The target is a GreA/GreB family transcription elongation factor from Betaproteobacteria. Its binding site spans helices, strands and loops, and mixes nonpolar side chains with polar and charged ones.

Target sequence: MLQGAIQVTSFDMDRLFSMIEQLRKNGFPETDNLARLEDELARSEEVPSEQVGADVVTMNSRVLLRDEANGHEMSCTLVFPSDADASANRISVVAPLGTAILGYRVGDVIDWAMPGGVRQYRILKIDYQPEAAGDFHL

The starting design is a minibinder of 71 residues with three helices: MDEETRRYFEIYEEELRELFRRVEEAARRLRGASPEERERIFDALERAAMKSHAALMYKAMMRELRRRLAQ

This is the structural model for those sequences.
């Protein structure tokens, strides 16, 4: 299955590359996750924050997801690693779920590989996108 | 090392401790668990893995738990 390019704002792109550089420099132990994120960013469509579609998952967006196997729904916020809190569903962009949703749009189905098999999650809606709210500093 | 990177590694260390705690609990519950209970136990670990910086370690530990069940 071919996946299209994700859309990422220039502001997010700059911060994400800076984060990746710092994590690599400091010996981040799960380097395959960083490589996957880097590959996605390298092939992404970069846009100014004021031009990103309101249906695109950006950094600090709050997103409603549905597990397509059982219909279970989960609301999460996509955050930088230092803001992560899995118990509050603040999901780091370098965790598998966070990497999988960055830059995708409402209605997209993402695949996430687990030891028990591949799971599919649908992006149902974005409850908060910083760019759509005019919060261009987030 | 800057503050954000230091905070990340503190979070990662906490996530590793939680991972090993969850694996130890899973190991205890898997003993004598029905097939349905086993499925629920592994599903909970997989859901935790997808939200964690330590996802590869979760994967490794789940593979080890399955190996022990096959013995």
């Amino acid at each position: 299955m071919l996946q299209g390019a994700i859309q990422v704002t220039s502001f997010d792109m700059d911060r994400l590359f800076s984060m990746i550089e710092q994590l690599r420099k400091n010996g981040f132990p799960e380097t395959d996750n960083l490589a996957r994120l880097e590959d996605e960013l390298a092939r992404s469509e970069e846009v100014p924050s004021e031009q990103v579609g309101a249906d695109v998952v950006t950094m600090n967006s709050r997103v409603l997801l549905r597990d397509e196997a059982n219909g279970h729904e989960m609301s999460c916020t996509l955050v930088f690693p230092s803001d992560a809190d899995a118990s509050a569903n603040r999901i780091s962009v370098v965790a598998p779920l966070g990497t999988a949703i960055l830059g995708y749009r409402v209605g997209d189905v993402i695949d996430w590989a687990m030891p028990g098999g591949v799971r599919q999650y649908r992006i149902l809606k974005i409850d908060y996108q910083p760019e759509a709210a005019g919060d261009f500093h987030l | 090392m800057d503050e954000e990177t230091r905070r990340y590694f503190e979070i990662y260390e906490e996530e590793l401790r939680e991972l090993f705690r969850r694996v130890e609990e899973a190991a205890r519950r898997l003993r004598g668990a029905s097939p349905e209970e086993r499925e629920r136990i592994f599903d909970a670990l997989e859901r935790a893995a997808m939200k964690s910086h330590a996802a590869l370690m979760y994967k490794a530990m789940m593979r080890e738990l399955r190996r022990r069940l096959a013995q």

Every structure here is computed and every effect is judged from the predicted interface, with nothing measured in a lab. Each candidate makes its swaps in the running best, which at first is the starting design. Swaps always refer to binder residues.

What happens with p.Met50Ile in helix 2 and p.Ser52Ile in the loop after it?

Result: The candidate scores far below the starting design. Met50 lies against target Leu97, Trp112 and Tyr121 and shares a backbone hydrogen bond with Leu97, while Ser52 grazes target Ala95 and Pro96. The candidate cannot be placed reliably, so crowding by the branched isoleucines is only a possible explanation.

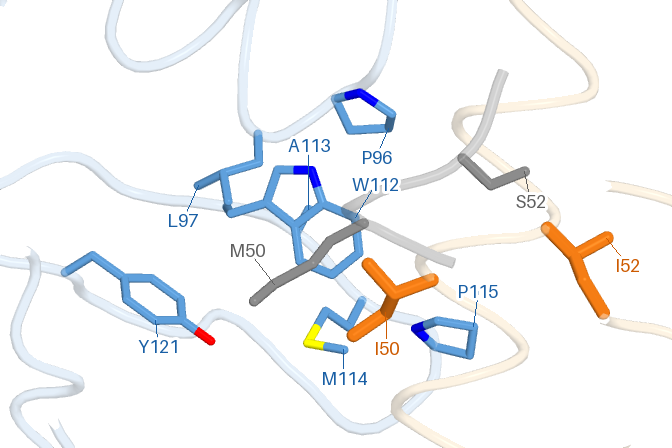
The swaps p.Met50Ile and p.Ser52Ile are laid onto the earlier pose, with old side chains gray, new ones orange, and target residues including Pro96, Leu97 and Trp112 blue. Dashes in these pictures mark polar contacts in a single prediction; the discussion ignores those that don't recur across predictions.

How does the binder fare with p.Glu46Trp in helix 2 and p.His53Ser in the loop?

Result: Predicted affinity increases, and this becomes the running best. Trp46 gives up glutamate's hydrogen bond to the backbone of target Gly116 but covers target Pro115 as well as Met114. Ser53 loses histidine's packing against target Pro81 and its hydrogen bond to target Ser92. A broad ring on a nonpolar patch may outweigh those losses, though neither swap is tested alone.

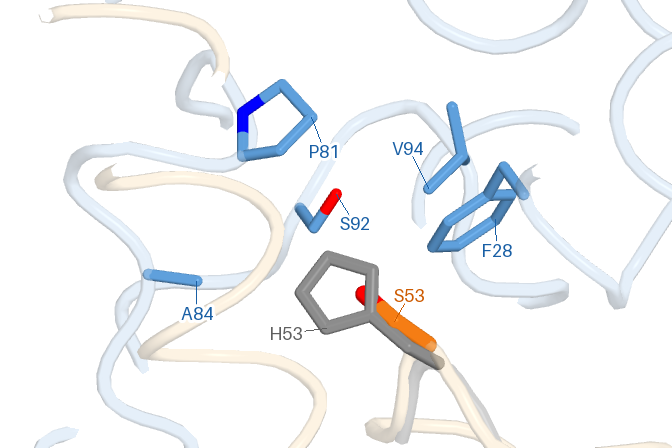
The swap p.His53Ser is shown with target Phe28, Pro81, Ser92 and Val94.

What follows from p.Tyr8Leu in helix 1 and p.Asp43Ser in helix 2?

Result: This pair scores below the running best. Leu8 keeps target Leu23 and Pro81 and adds Phe28, but lacks tyrosine's contacts with target Met19 and Ser82. Binder Met1 also leaves target Asn26. Position 43 makes little contact either way, so the missing aromatic ring may matter more.

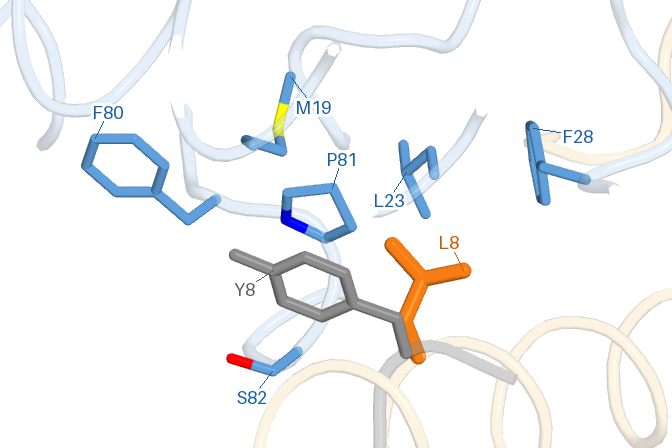
The swap p.Tyr8Leu appears among target Met19, Leu23, Phe28 and Pro81.

What do p.Met50Leu and p.Lys51Thr do to the end of helix 2?

Result: Predicted affinity is essentially unchanged, and the running best stays. Leu50 preserves the backbone bond to target Leu97 and rests against target Trp112 and Tyr121, suggesting that it can stand in for methionine. Thr51 still meets target Ile91, without lysine's hydrogen bond to target Asn89.

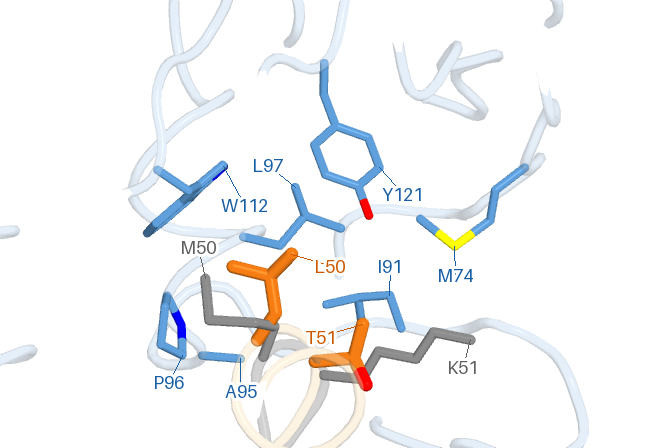
The swaps p.Met50Leu and p.Lys51Thr are shown with target Ile91, Leu97, Trp112 and Tyr121.

Where do p.Thr5Asp in helix 1 and p.Met57Leu in helix 3 leave the design?

Result: Predicted affinity decreases. Asp5 replaces threonine's packing against target Asn26 with a hydrogen bond, and binder Met1 loses touch with that residue. Leu57 retains the backbone bond to target Glu30. The new polar contact perhaps fails to repay the lost packing.

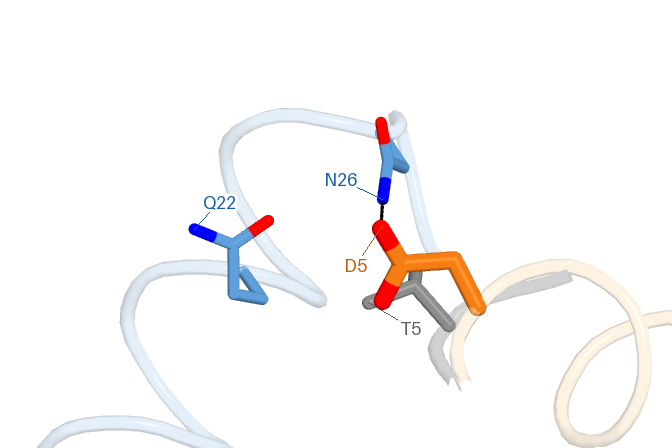
The swap p.Thr5Asp is drawn beside target Gln22 and Asn26.

How does helix 1 take p.Tyr8Arg together with p.Ile11Leu?

Result: The candidate scores far below the running best. Tyr8 sits among target Met19, Leu23, Pro81 and Ser82, and Ile11 also touches that serine. No dependable pose emerges after the swaps, but a charge in such nonpolar surroundings is a plausible cost.

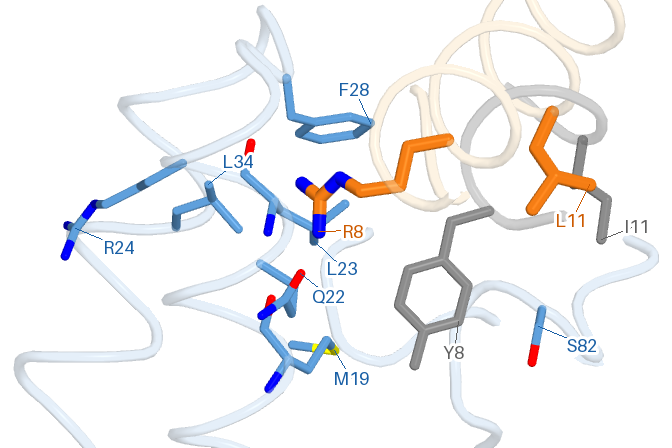
The swaps p.Tyr8Arg and p.Ile11Leu are overlaid on the earlier pose near target Met19, Leu23, Phe28 and Ser82.

What comes of p.Tyr8Phe with p.Ser53His, which returns histidine to the loop?

Result: It scores above the running best, and both swaps carry forward. Phe8 nestles against target Leu23, Phe28 and Pro81. Where serine only skims the surface, His53 contacts target Phe28, Pro81, Ser92 and Val94 and hydrogen bonds to Ser92. The two rings appear to fill a shared, largely nonpolar patch.

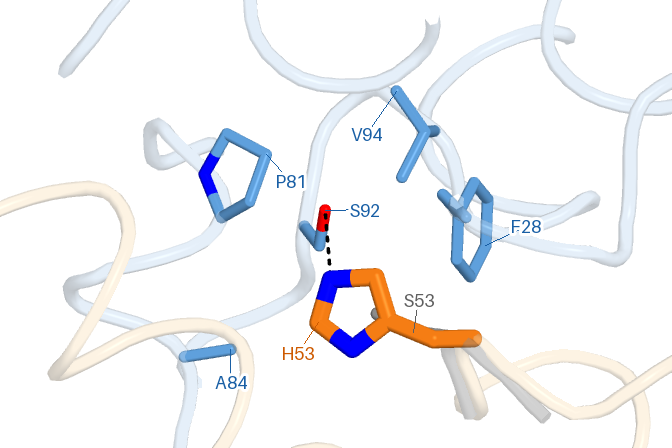
The swap p.Ser53His appears with target Phe28, Pro81, Ser92 and Val94.

What if the loop receives p.His53Tyr and p.Ala54Tyr?

Result: Predicted affinity decreases sharply. His53 is already closely surrounded by the target, and Ala54 just brushes target Glu30. Two large rings may overfill this turn, although the candidate's placement is too uncertain to show it.

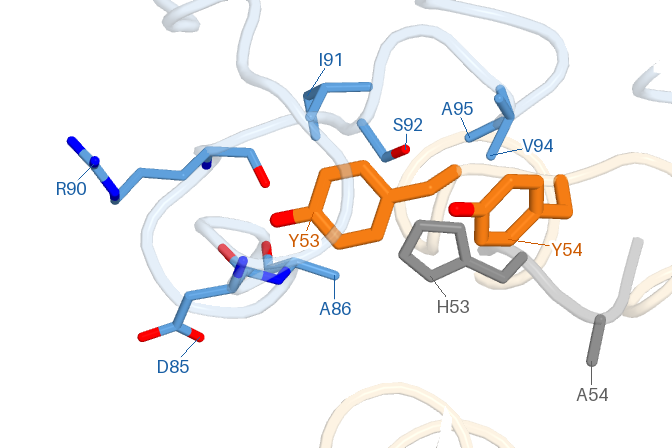
The swaps p.His53Tyr and p.Ala54Tyr are laid onto the earlier pose by target Ile91, Ser92, Val94 and Ala95.

What is the effect of p.Lys51Val in helix 2 and p.Leu56Gly in helix 3?

Result: Predicted affinity increases, giving a new running best. Val51 keeps target Ile91 but drops lysine's contacts with target Met74 and Asn89. Gly56 holds the backbone bond to target Glu30 while shedding leucine's packing against target Glu30 and Asp32. Elsewhere, binder Glu4 gains a hydrogen bond to target Ser82, and binder Ala55 loses its backbone bond to target Glu30. These changes, mostly losses, do not readily explain the gain.

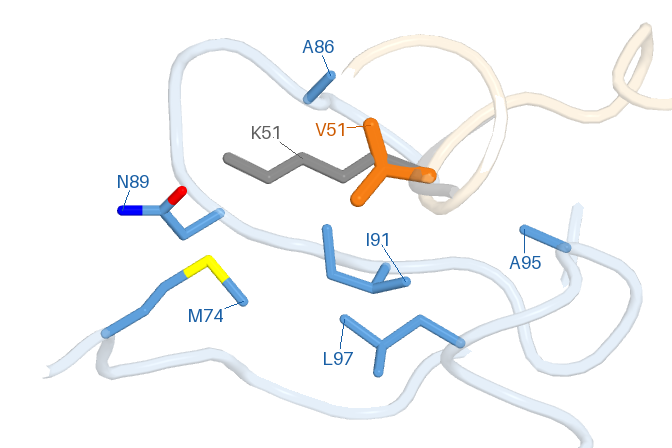
The swap p.Lys51Val is shown near target Met74, Asn89 and Ile91.

How does p.His53Tyr do when paired with p.Ala54Val?

Result: This candidate scores far below the running best. Tyr53 still packs against the target, but its hydrogen bond goes to the backbone of target Pro81 instead of to target Ser92. Binder Phe9 loses target Phe28, and Val54 hardly reaches target Glu30. Both candidates with Tyr53 fare poorly, hinting that tyrosine is too long here, though both also enlarge position 54.

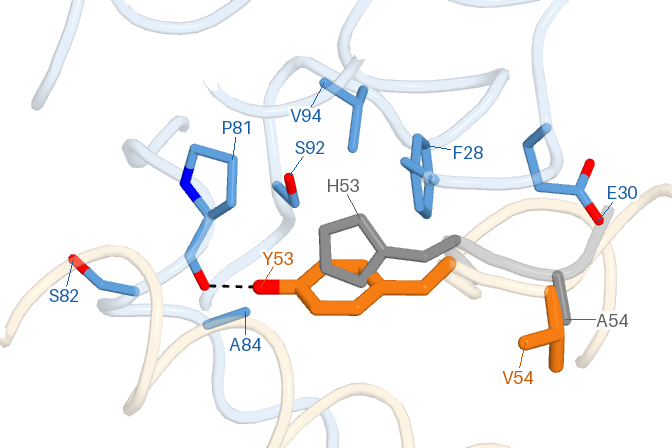
The swaps p.His53Tyr and p.Ala54Val appear with target Phe28, Glu30, Pro81 and Ser92.

What do p.Arg7Met and p.Phe9Val bring to helix 1?

Result: A large decrease in predicted affinity follows. Arg7 only grazes target Ser82, whereas Phe9 leans on target Asn26 and Phe28. Losing that ring seems the likelier cause, but there is no trustworthy pose to check.

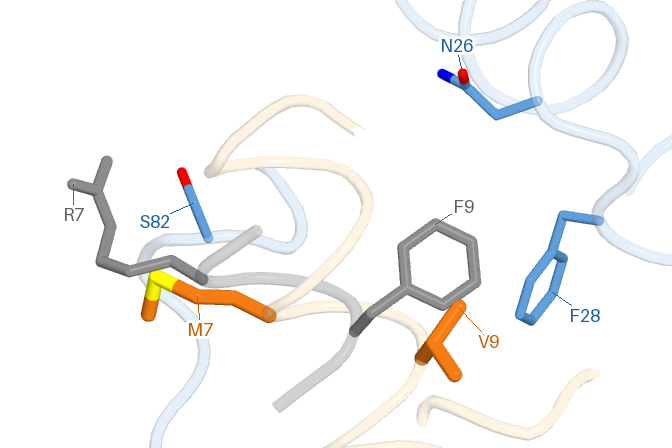
The swaps p.Phe9Val and p.Arg7Met are drawn with target Asn26, Phe28 and Ser82.

How about p.Phe9Leu alongside p.Gly56Leu?

Result: The pair scores below the running best. Leu9 has no stable hold on the target, while Leu56 regains packing against target Glu30. Binder Arg7 and Tyr12 pick up contacts with target Ser82 and Glu30, respectively, which apparently do not compensate. Position 9 may need the reach of an aromatic ring.

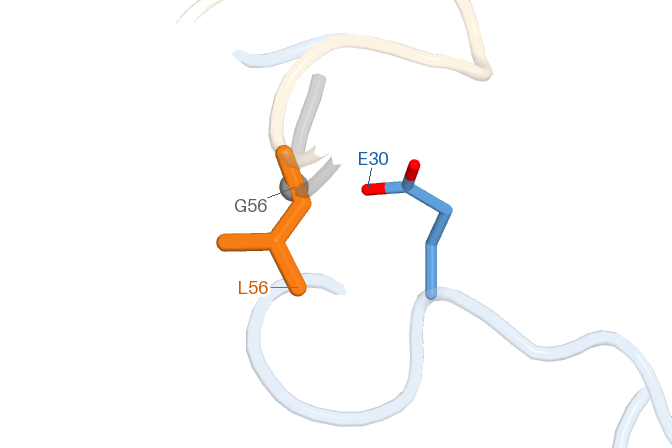
The swap p.Gly56Leu is shown beside target Glu30.

What happens when p.Tyr12Ala in helix 1 joins p.Ala55Arg in helix 3?

Result: Predicted affinity decreases greatly. Ala12 cannot maintain tyrosine's contacts with target Phe28 and Pro29. Arg55 stays on target Pro96, adding target Trp112 and a hydrogen bond to target Asn33. Other contacts shift: binder His53 leaves target Pro81, and binder Met57 loses its backbone bond to target Glu30. Either the missing ring or the bulky arginine could unsettle the fit.

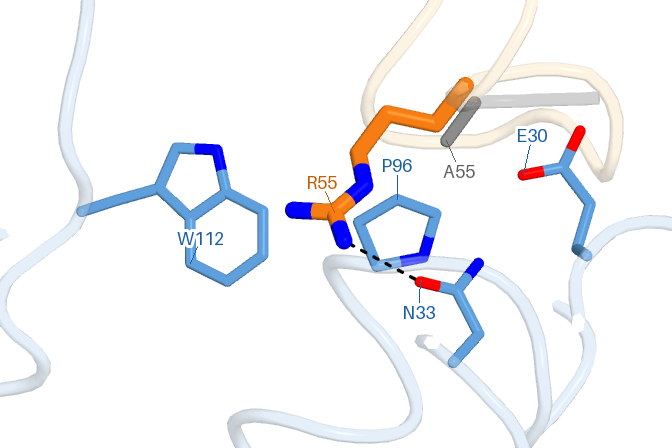
The swap p.Ala55Arg appears among target Glu30, Asn33, Pro96 and Trp112.

How does the interface respond to p.Ile11Tyr and p.Met50Trp?

Result: The candidate scores far below the running best. Ile11 rests on target Ser82, and Met50 fits against target Leu97, Trp112 and Tyr121. A space that accepts methionine or leucine may be too tight for tryptophan, but without a reliable pose Tyr11 remains a suspect too.

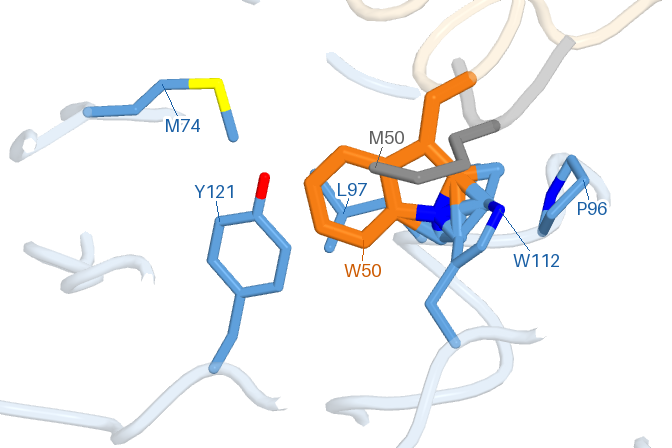
The swap p.Met50Trp is shown with target Pro96, Leu97, Trp112 and Tyr121.

What does p.Ala55Arg do in the company of p.Arg7Gln?

Result: Predicted affinity decreases steeply. Position 7 merely brushes target Ser82 before and after. Arg55 keeps alanine's contact with target Pro96 but brings its positive charge close to target Arg36. Repulsion may contribute here, and the two candidates with Arg55 together suggest that this spot suits a small, neutral side chain.

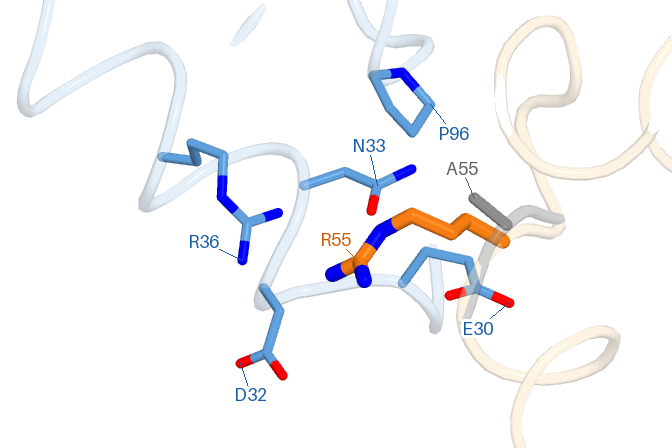
The swap p.Ala55Arg is drawn near target Asn33, Arg36 and Pro96.

Where do p.Ser52Asn and p.Ala55Gly lead?

Result: The design scores far below the running best. Ser52 lies lightly against target Ala95 and Pro96, and Ala55 sits on that same proline. Asparagine adds bulk, while glycine removes a methyl group and may loosen the helix. Either could matter, and the new pose is too doubtful to tell.

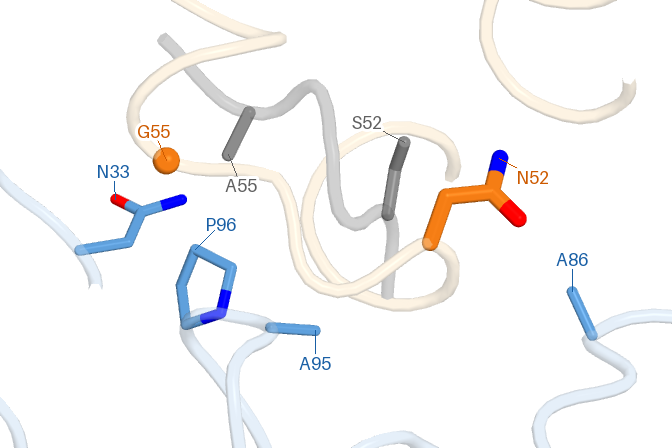
The swaps p.Ala55Gly and p.Ser52Asn are overlaid on the earlier pose by target Asn33, Ala95 and Pro96.

What comes of p.Asp43Val in helix 2 and p.Ser52Val in the loop?

Result: Predicted affinity decreases by a wide margin. Valine cannot form the salt bridge that Asp43 makes with target Arg119 in the running best. As with the other enlargements of Ser52, no convincing pose is found, which suggests limited room beside target Ala95 and Pro96.

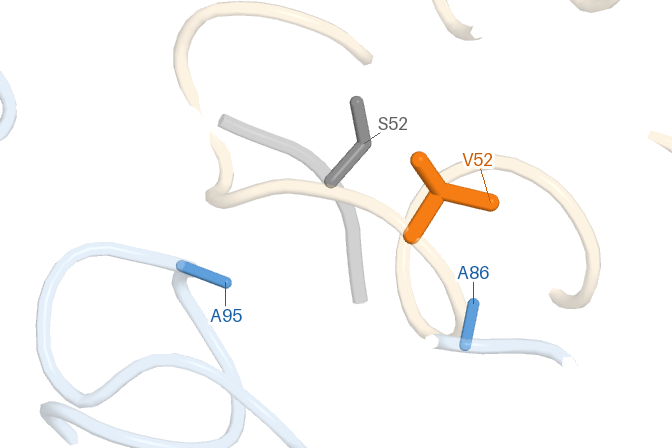
The swap p.Ser52Val is laid onto the earlier pose beside target Ala86 and Ala95.

The overall best carries p.Tyr8Phe, p.Glu46Trp, p.Lys51Val and p.Leu56Gly, and it scores far above the starting design, with a confidently predicted interface.

Its sequence: MDEETRRFFEIYEEELRELFRRVEEAARRLRGASPEERERIFDALWRAAMVSHAAGMYKAMMRELRRRLAQ

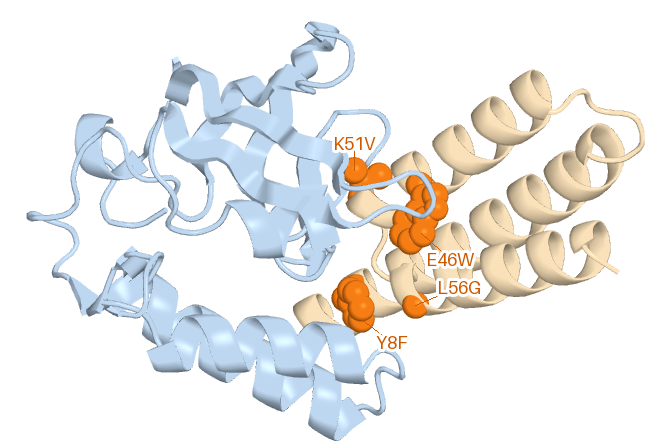
The whole final complex is shown with the target pale blue, the binder pale orange, and side chains that differ from the start as orange spheres.

Because the swaps come in pairs, preferences at single positions are inferences. On binder helix 1, the predictions favor aromatic rings around target Phe28: Phe8 toward target Leu23 and Pro81, Phe9 by target Asn26, and Tyr12 by target Pro29. On helix 2, they favor Trp46 against target Met114, methionine or leucine at 50 against target Trp112 and Tyr121, and a compact Val51 on target Ile91, with Asp43 retained opposite target Arg119.

In the binder's loop and the start of helix 3, the predictions favor His53 bonded to target Ser92, flanked by small residues: Ser52, Ala54, Ala55 and Gly56. Backbone hydrogen bonds to target Leu97 and Glu30 hold either side of this turn. The predictions argue against crowding the turn, placing arginine at binder positions 8 or 55, and trimming the aromatic rings of helix 1.